Design review of an antibody Fv against a polymerase beta domain protein

The starting design was an antibody Fv set against a mostly helical face of a polymerase beta domain protein from Candidatus Gottesmanbacteria. Every structure and outcome described here was predicted, and none rests on a binding measurement.

Target, possibly one domain of the full protein: MIPSIPLNVQAVVDQIITNYKPQRIILFGSHAEGHATPDSDYDLFMVKDTSGTITKRQYDVWKSITNWSIPFDFIVYTPEEVTQAKNEGSWFMNHIETKGKILYAN

Starting design: VH: QVQLVQSGAEVKKPGSSVKVSCKASGYTFSNTDINWVRQAPGQGLEWMGEIEPILNKTYYNEKFKAKATITADKSTSTAYMELSSLRSEDTAVYYCARIKINYQIFEFYWGQGTTVTVSS VL: DIQMTQSPSSLSASVGDRVTITCRASQDISMTLNWYQQKPGKAPKLLIYYVNKLKSGVPSRFSGSGSGTDFTFTISSLQPEDIATYFCQQMYSEPMTFGGGTKVEIK

The two are predicted to dock like this:
Amino acid sequence: MIPSIPLNVQAVVDQIITNYKPQRIILFGSHAEGHATPDSDYDLFMVKDTSGTITKRQYDVWKSITNWSIPFDFIVYTPEEVTQAKNEGSWFMNHIETKGKILYAN
Amino acid sequence: QVQLVQSGAEVKKPGSSVKVSCKASGYTFSNTDINWVRQAPGQGLEWMGEIEPILNKTYYNEKFKAKATITADKSTSTAYMELSSLRSEDTAVYYCARIKINYQIFEFYWGQGTTVTVSS
Amino acid sequence: DIQMTQSPSSLSASVGDRVTITCRASQDISMTLNWYQQKPGKAPKLLIYYVNKLKSGVPSRFSGSGSGTDFTFTISSLQPEDIATYFCQQMYSEPMTFGGGTKVEIK
């Protein structure tokens, strides 16, 4: 069962799936943990086999969204970078995997 | 939100090196990716490179690959840029900057800049 | 690398004048162009993103237009506080690049 999220959030996620085509989208941060405020961003972690700088990846996700309705923040790793982070004991990757909620998996 | 505080101005002789720091403050689980941009006197801006501190992964503009070394210490949320073999044309203001995507806006949040002056 | 050629490099105008600055990309960058204002001793400040979208809080006298390779930035009625240097910037491909700047002064 996919966690319930507002329809306008799902609409943005659907645009990312259709236009950017990541392998995985995971909600993390305050909205995933249940302590979000009205001003909280939706934090999305994504996995995509892509290249370029972190800035370029964020820009490409930003470009894939045509109907913005709420604030988002994006992080995009490659599958290799996920593996590297896990092997190095990254607290961030551990947080994503333990507190994150999967919104999409290919 | 996140603030970027850079180290102070430096006056250096040709042939020496300098290390500029950029400390990010403020809590976030999101990526703290740091960009470096320079501005020579009376000139435009040039992107130099970028580091993702969690992965400790760096990206360089080819023009600056031999001049700059970008590093990070994720435990202190601090990025560094070291400039080697300084020459007078390396005189510039060096900015660190972070990208923030917030509701349709793709924007840089800048540090205050660090002036590096290279003179004999 | 995508070269951004900005003109003029400087200009002087009177308060109330219409000011126009152009930016030309060495290749098609679609709509991926921003405009920045920079005052002496300060970091650049975003005014316009995606060619023609005004950042919140930016006065409506600022506007942008264009697509592809040719872009225009306009101040419809120059004010004393608009004395600054203005830069275009492309985000189409890496490395991101900036125009050389246009220094705007009041005569």

Binder residues carry HC or LC for the heavy or light chain, numbered sequentially along each, and unprefixed residues belong to the target. HC E50 hydrogen-bonded to the target's T53–T55 segment, with LC E94 alongside. Elsewhere, CDR-H2 met Y77, E81 and F92, while CDR-H3 lay across Y59, W62, W68 and F74. Each candidate was made from the reference, meaning the best design so far, and compared with it.

Candidate 1 combined HC F29→H with LC S93→G. The phenylalanine had rested against F28, W91 and H95, and the serine had no steady contact. The candidate was predicted to bind more tightly and became the reference, carrying both edits forward. The histidine only grazed I75 and F92, and the glycine found no partner, so the contacts did not explain the gain.

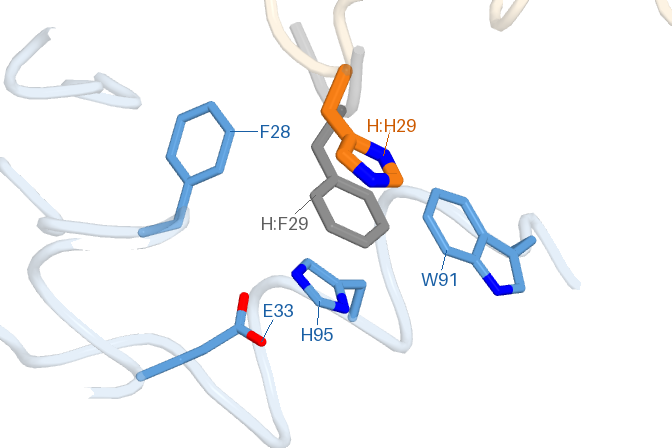
HC F29→H near target F28, E33, W91 and H95, with the old side chain gray, the new one orange and target residues blue. Only one of the repeated predictions is pictured each time, with dashes for its possible hydrogen bonds; only those that persist from model to model count as bonds in the text.

Candidate 2 carried HC H29→Y, HC S30→K and HC F106→Q. The histidine had been loosely engaged, the serine had hydrogen-bonded to D43 and D73, and the phenylalanine had covered Q58, Y59 and W62. Together the edits were computed to be unfavorable. The tyrosine reached F28 and W91 and the lysine paired with D43, but the glutamine merely brushed Y59. Lost nonpolar packing may have outweighed those additions.

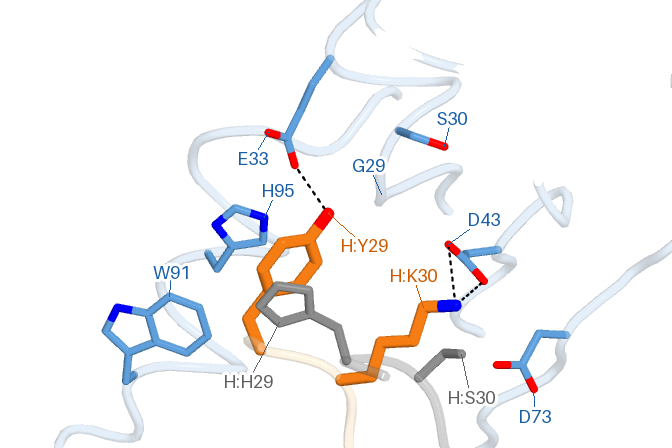
HC S30→K and HC H29→Y, with target D43, D73, W91 and H95.

In candidate 3, HC S30→N changed the same serine, HC Y59→R replaced a ring lying on T53 and I54, and HC Y103→H replaced one on S69 and I70. Weaker binding was predicted. The asparagine kept the bonds to D43 and D73, while the histidine made little contact. The arginine bonded to the G52 backbone but sat near R57, suggesting charge repulsion as one cost.

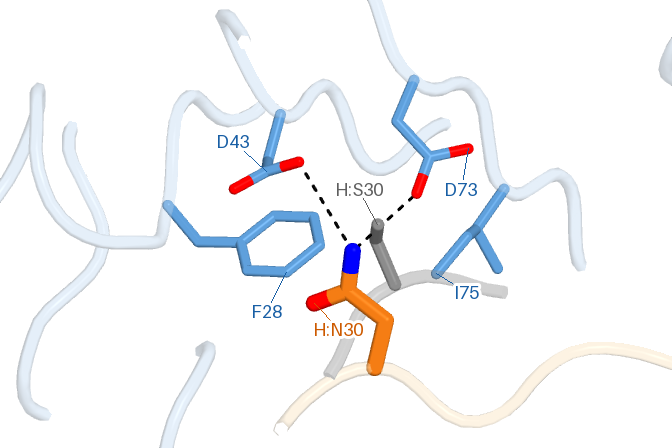
HC S30→N beside target F28, D43, D73 and I75.

Candidate 4 joined HC Y59→A, HC I101→L and LC T32→V. The old residues had touched T53 and I54, W68 and F74, and Y59, respectively. This set was predicted to destabilize the complex greatly. The valine still met Y59, but the alanine hardly reached T53 and the leucine kept only F74. HC W47 also lost T53, so thinner packing at both patches was a likely cause.

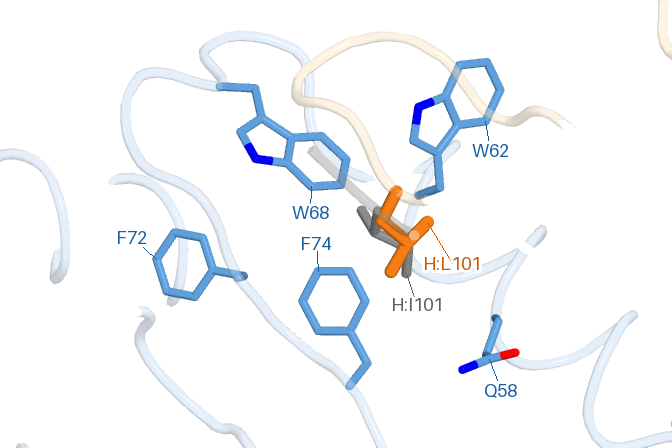
HC I101→L among target W62, W68, F72 and F74.

Candidate 5 paired HC F106→Y with LC Y50→T. Both original rings had leaned on W62, and the light-chain ring also on K63. The candidate was predicted to bind more weakly. The new tyrosine preserved the phenylalanine's packing and added a bond to the T55 backbone, whereas the threonine scarcely reached W62. That pointed to the missing light-chain ring, although neither edit was isolated.

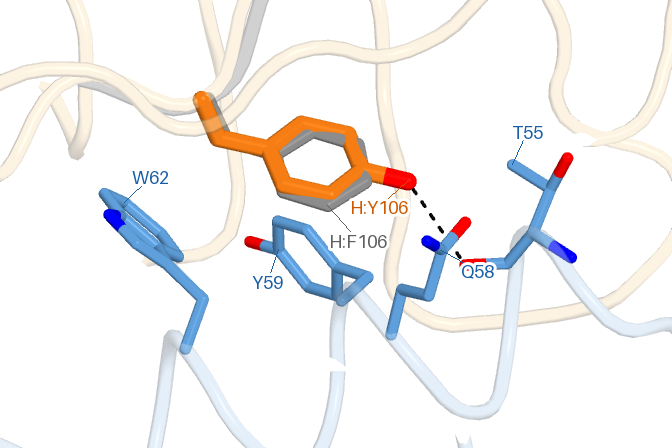
HC F106→Y with target T55, Q58, Y59 and W62.

Candidate 6 made HC E52→L, where the glutamate had touched I54, and HC I101→Y, where the isoleucine had met W68 and F74. The pair was computed to be unfavorable. The leucine stayed on I54, and the tyrosine traded W68 for W62 and bonded to D73 and the F74 backbone. Neighboring contacts shifted, with HC L55 leaving E81, but no clear cause emerged.

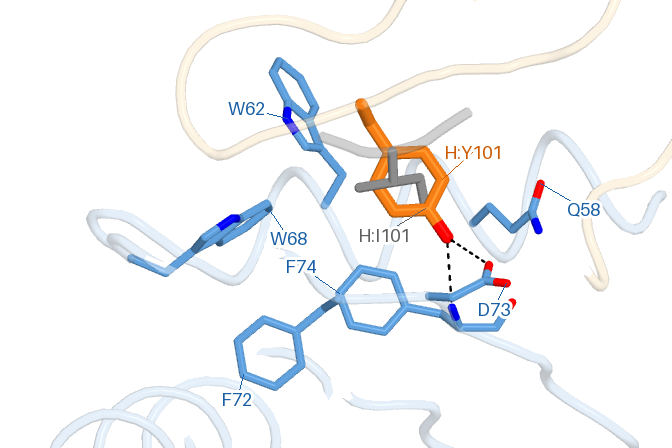
HC I101→Y among target W62, W68, D73 and F74.

Candidate 7 shortened two side chains through HC E50→D and HC I54→V. The glutamate had bonded to T53, T55 and the backbone of I54 and T55, and the isoleucine had rested on F92. Much weaker binding was predicted. The valine retained F92, but the aspartate made none of those hydrogen bonds. Backbone amides at the start of a helix suit a carboxylate, and the shorter acid probably could not reach them.

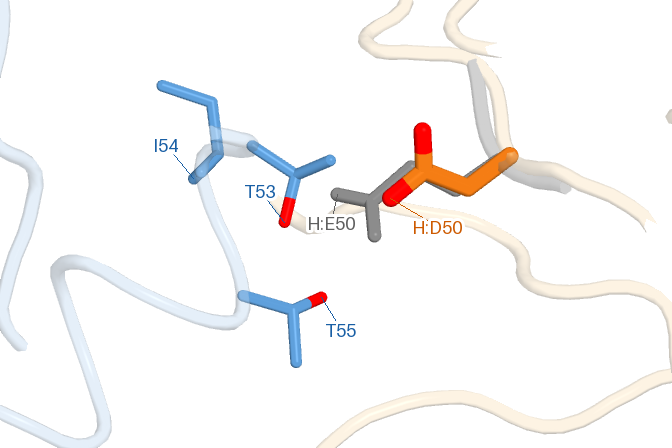
HC E50→D beside target T53, I54 and T55.

Candidate 8 brought together HC E52→D, HC Y103→K and LC T32→D. The glutamate had touched I54, the tyrosine W68, S69 and I70, and the threonine Y59. The edits were predicted to stabilize the complex, and all three entered the reference. HC D52 kept I54 and hydrogen-bonded to Y77, while LC D32 bonded to Y59 and formed a salt bridge with K63. Since the lysine only skimmed S69, the two aspartates seemed the likelier source of the gain.

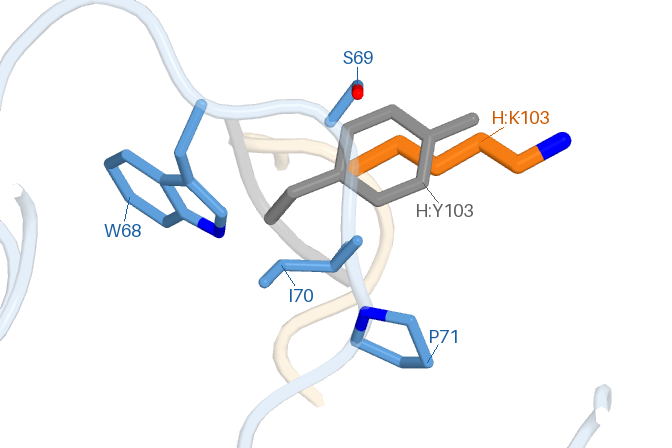
HC Y103→K along target W68, S69, I70 and P71.

Candidate 9 carried HC D52→S, HC K57→Y and HC I101→T. In the new reference, the aspartate had bonded to Y77, the lysine had paired with E81, and the isoleucine had sat against W62 and F74. The candidate was predicted to bind more weakly. The tyrosine lay on E81 without a salt bridge, and the serine and threonine made only glancing contacts. Both polar and nonpolar losses plausibly contributed.

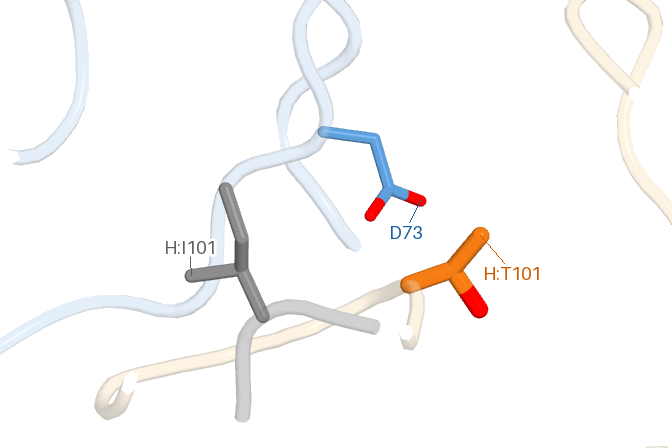
HC I101→T near target D73, with the old binder laid onto the new pose.

Candidate 10 comprised HC S30→G, HC I101→V and LC Y92→W. By now the serine only grazed D73 and I75, the isoleucine met W62 and F74, and the tyrosine's backbone bonded to K56. Predicted binding was essentially unchanged, and the reference stayed. The glycine remained peripheral, the valine met W68 and F74, and the tryptophan kept the backbone bond, so the main interactions apparently survived.

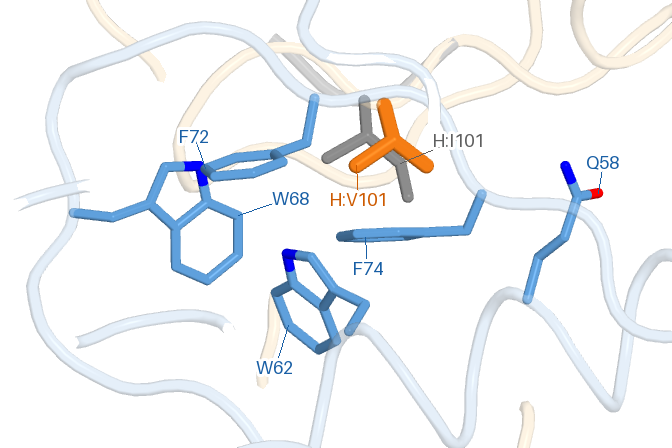
HC I101→V among target W62, W68, F72 and F74.

Candidate 11 paired HC N35→I with HC K57→L. The asparagine had bonded to T55, and the lysine had bridged to E81 while lying near R57. The edits were computed to be about neutral and were not kept. The isoleucine lost the T55 bond, and the leucine settled against Y77 and E81. New packing and relief from like-charge repulsion may have offset the lost polar contacts.

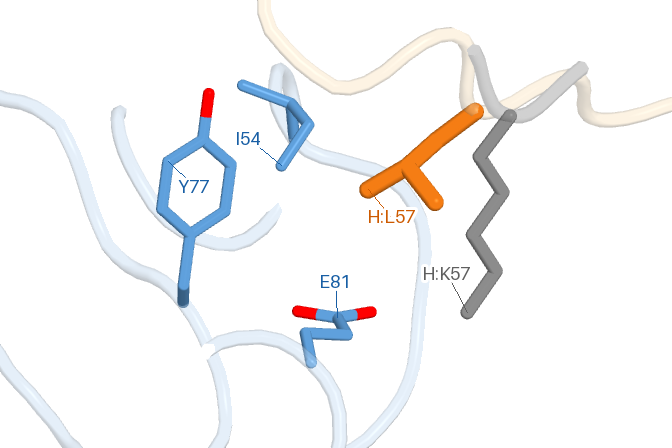
HC K57→L with target I54, Y77 and E81.

Candidate 12 made HC K100→L, HC F106→V and LC E94→S. The lysine had paired with D41, the phenylalanine had covered Q58, Y59 and W62, and the glutamate had bonded to T53 while touching G52 and K56. The combination was predicted to destabilize the complex. The valine kept Y59 and W62, but the leucine had no steady contact and the serine hardly met T53. Losing the two charged residues' interactions was a plausible cause.

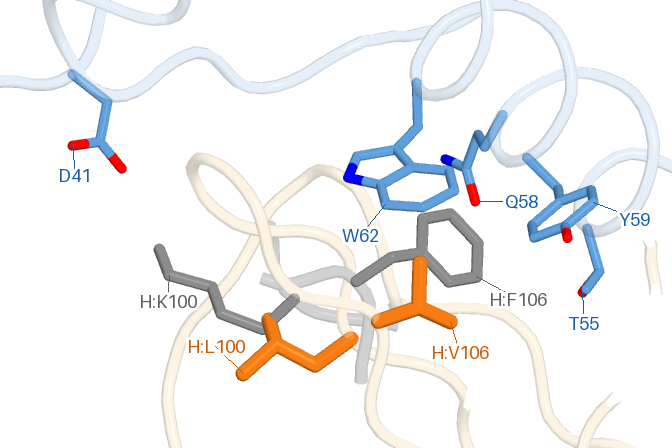
HC F106→V and HC K100→L, with target D41, Q58, Y59 and W62.

In candidate 13, HC E50→P replaced the acid at the helix start, HC I54→H a side chain on Y77 and F92, and LC Y92→R the residue bonded to K56. The result was computed to be unfavorable. The proline touched only T53, the histidine kept only F92, and the arginine approached the positive K63. The missing glutamate bonds again offered an explanation, perhaps compounded by repulsion.

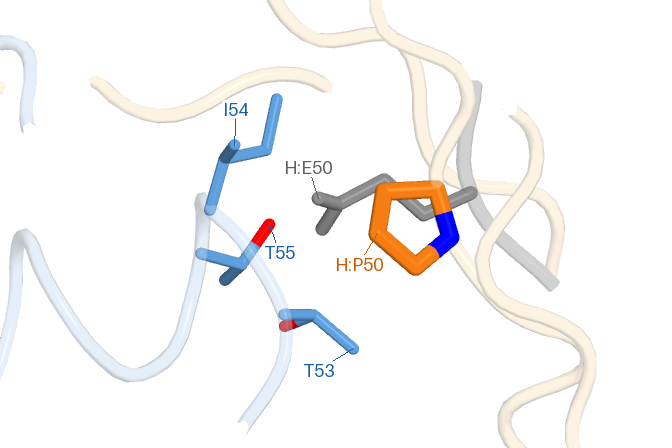
HC E50→P beside target T53, I54 and T55.

Candidate 14 combined HC S30→L, HC D33→L and HC L55→Y. The serine had been marginal, the aspartate had touched I54, and the leucine had lain on Y77 and E81. Binding was predicted to weaken. HC L30 reached F28, HC L33 added T55, and the tyrosine added A85 and a bond to Q84. However, HC D52 and HC I54 lost their packing against Y77, suggesting that the extra bulk displaced its neighbors.

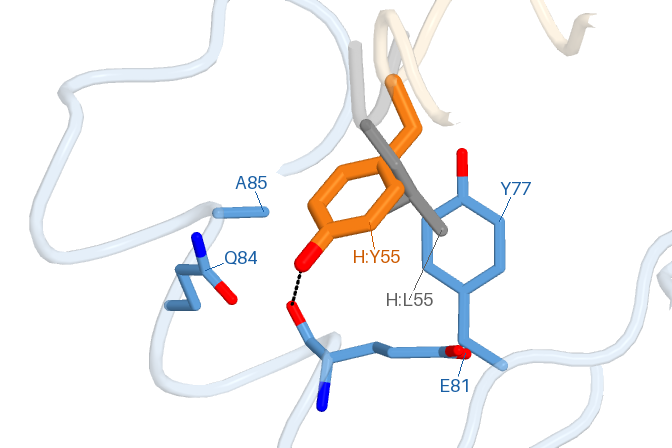
HC L55→Y with target Y77, E81, Q84 and A85.

Candidate 15 revisited the I54 and Y77 contacts with HC D33→S and HC L55→N, adding HC F108→I at a ring that had touched T55. These edits were predicted to destabilize the complex. The serine gained a bond to T55, but the asparagine only brushed Y77 and E81, and the isoleucine lost contact. HC D52 also let go of Y77, so a looser hold there may have mattered.

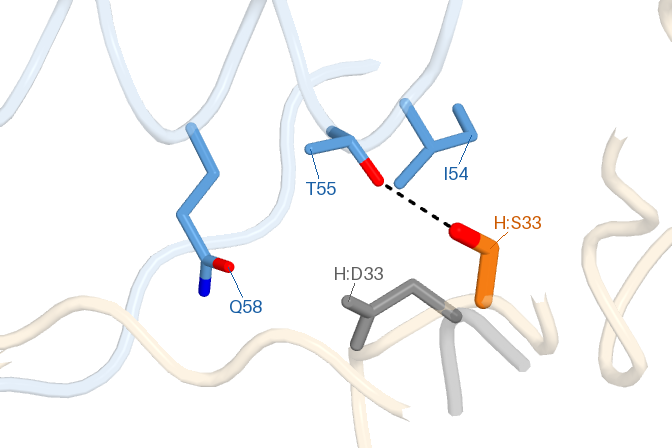
HC D33→S near target I54, T55 and Q58.

Candidate 16 carried HC N31→V, HC F106→P and LC Y92→G. The asparagine had no steady partner, the phenylalanine had covered Q58, Y59 and W62, and the tyrosine had bonded to K56. The candidate was predicted to bind about as tightly as the reference, which was retained. The valine and glycine made little or no contact. The proline held Y59 and W62, HC I99 took up Q58, and HC R98 paired with D73, possibly compensating.

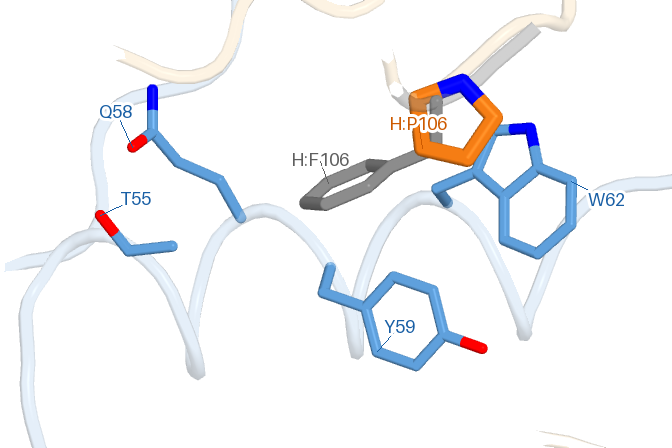
HC F106→P with target T55, Q58, Y59 and W62.

Candidate 17 made HC H29→R, HC Y59→F and HC N102→T. The histidine and asparagine had only skimmed the target, while the tyrosine had lain on G52 and T53 and bonded to R57. The computed effect was negligible, and the edits were set aside. The arginine and threonine stayed peripheral. The phenylalanine covered G52, T53 and I54, suggesting that the ring mattered more than its hydroxyl.

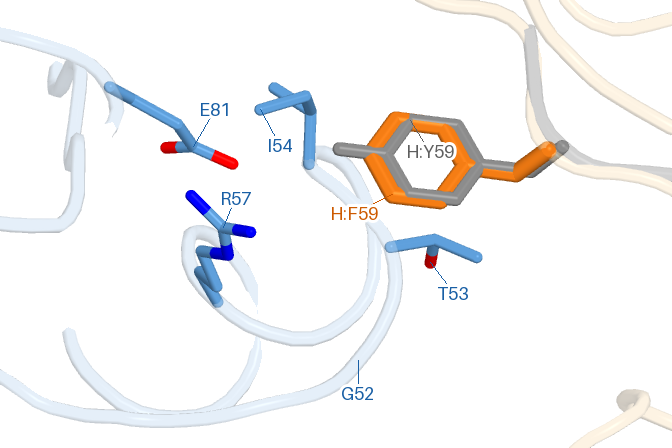
HC Y59→F with target G52, T53, I54, R57 and E81.

The best design was candidate 8, which carried HC F29→H, HC E52→D, HC Y103→K, LC T32→D and LC S93→G. It was predicted to bind far more tightly than the starting design, and its interface was modelled with confidence.

Final design: VH: QVQLVQSGAEVKKPGSSVKVSCKASGYTHSNTDINWVRQAPGQGLEWMGEIDPILNKTYYNEKFKAKATITADKSTSTAYMELSSLRSEDTAVYYCARIKINKQIFEFYWGQGTTVTVSS VL: DIQMTQSPSSLSASVGDRVTITCRASQDISMDLNWYQQKPGKAPKLLIYYVNKLKSGVPSRFSGSGSGTDFTFTISSLQPEDIATYFCQQMYGEPMTFGGGTKVEIK

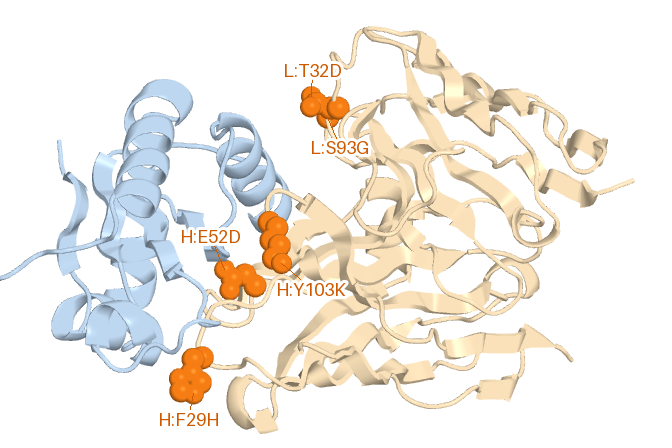
The final complex, with the target pale blue, the binder pale orange and side chains that differ from the start as orange spheres.

Because edits always came in groups, the preferences at single positions remained inferences. The predictions favored a firm hold on the target's T53–T55 segment, with glutamate at HC 50 reaching the backbone, an aromatic ring at HC 59 and glutamate at LC 94. Around Y77 and F92, they favored aspartate at HC 52 beside the aliphatic HC I54 and HC L55. The aromatic surface of Y59, W62 and F74 suited isoleucine or valine at HC 101, nonpolar packing at HC 106 and tyrosine at LC 50, with aspartate at LC 32 pairing with K63.

Some substitutions at HC 29, HC 35, HC 57 and LC 92 appeared tolerable. The predictions argued against shortening or removing HC E50, stripping the rings from HC Y59 or LC Y50, placing arginine near R57 or K63, and adding contacts at the expense of the packing around Y77.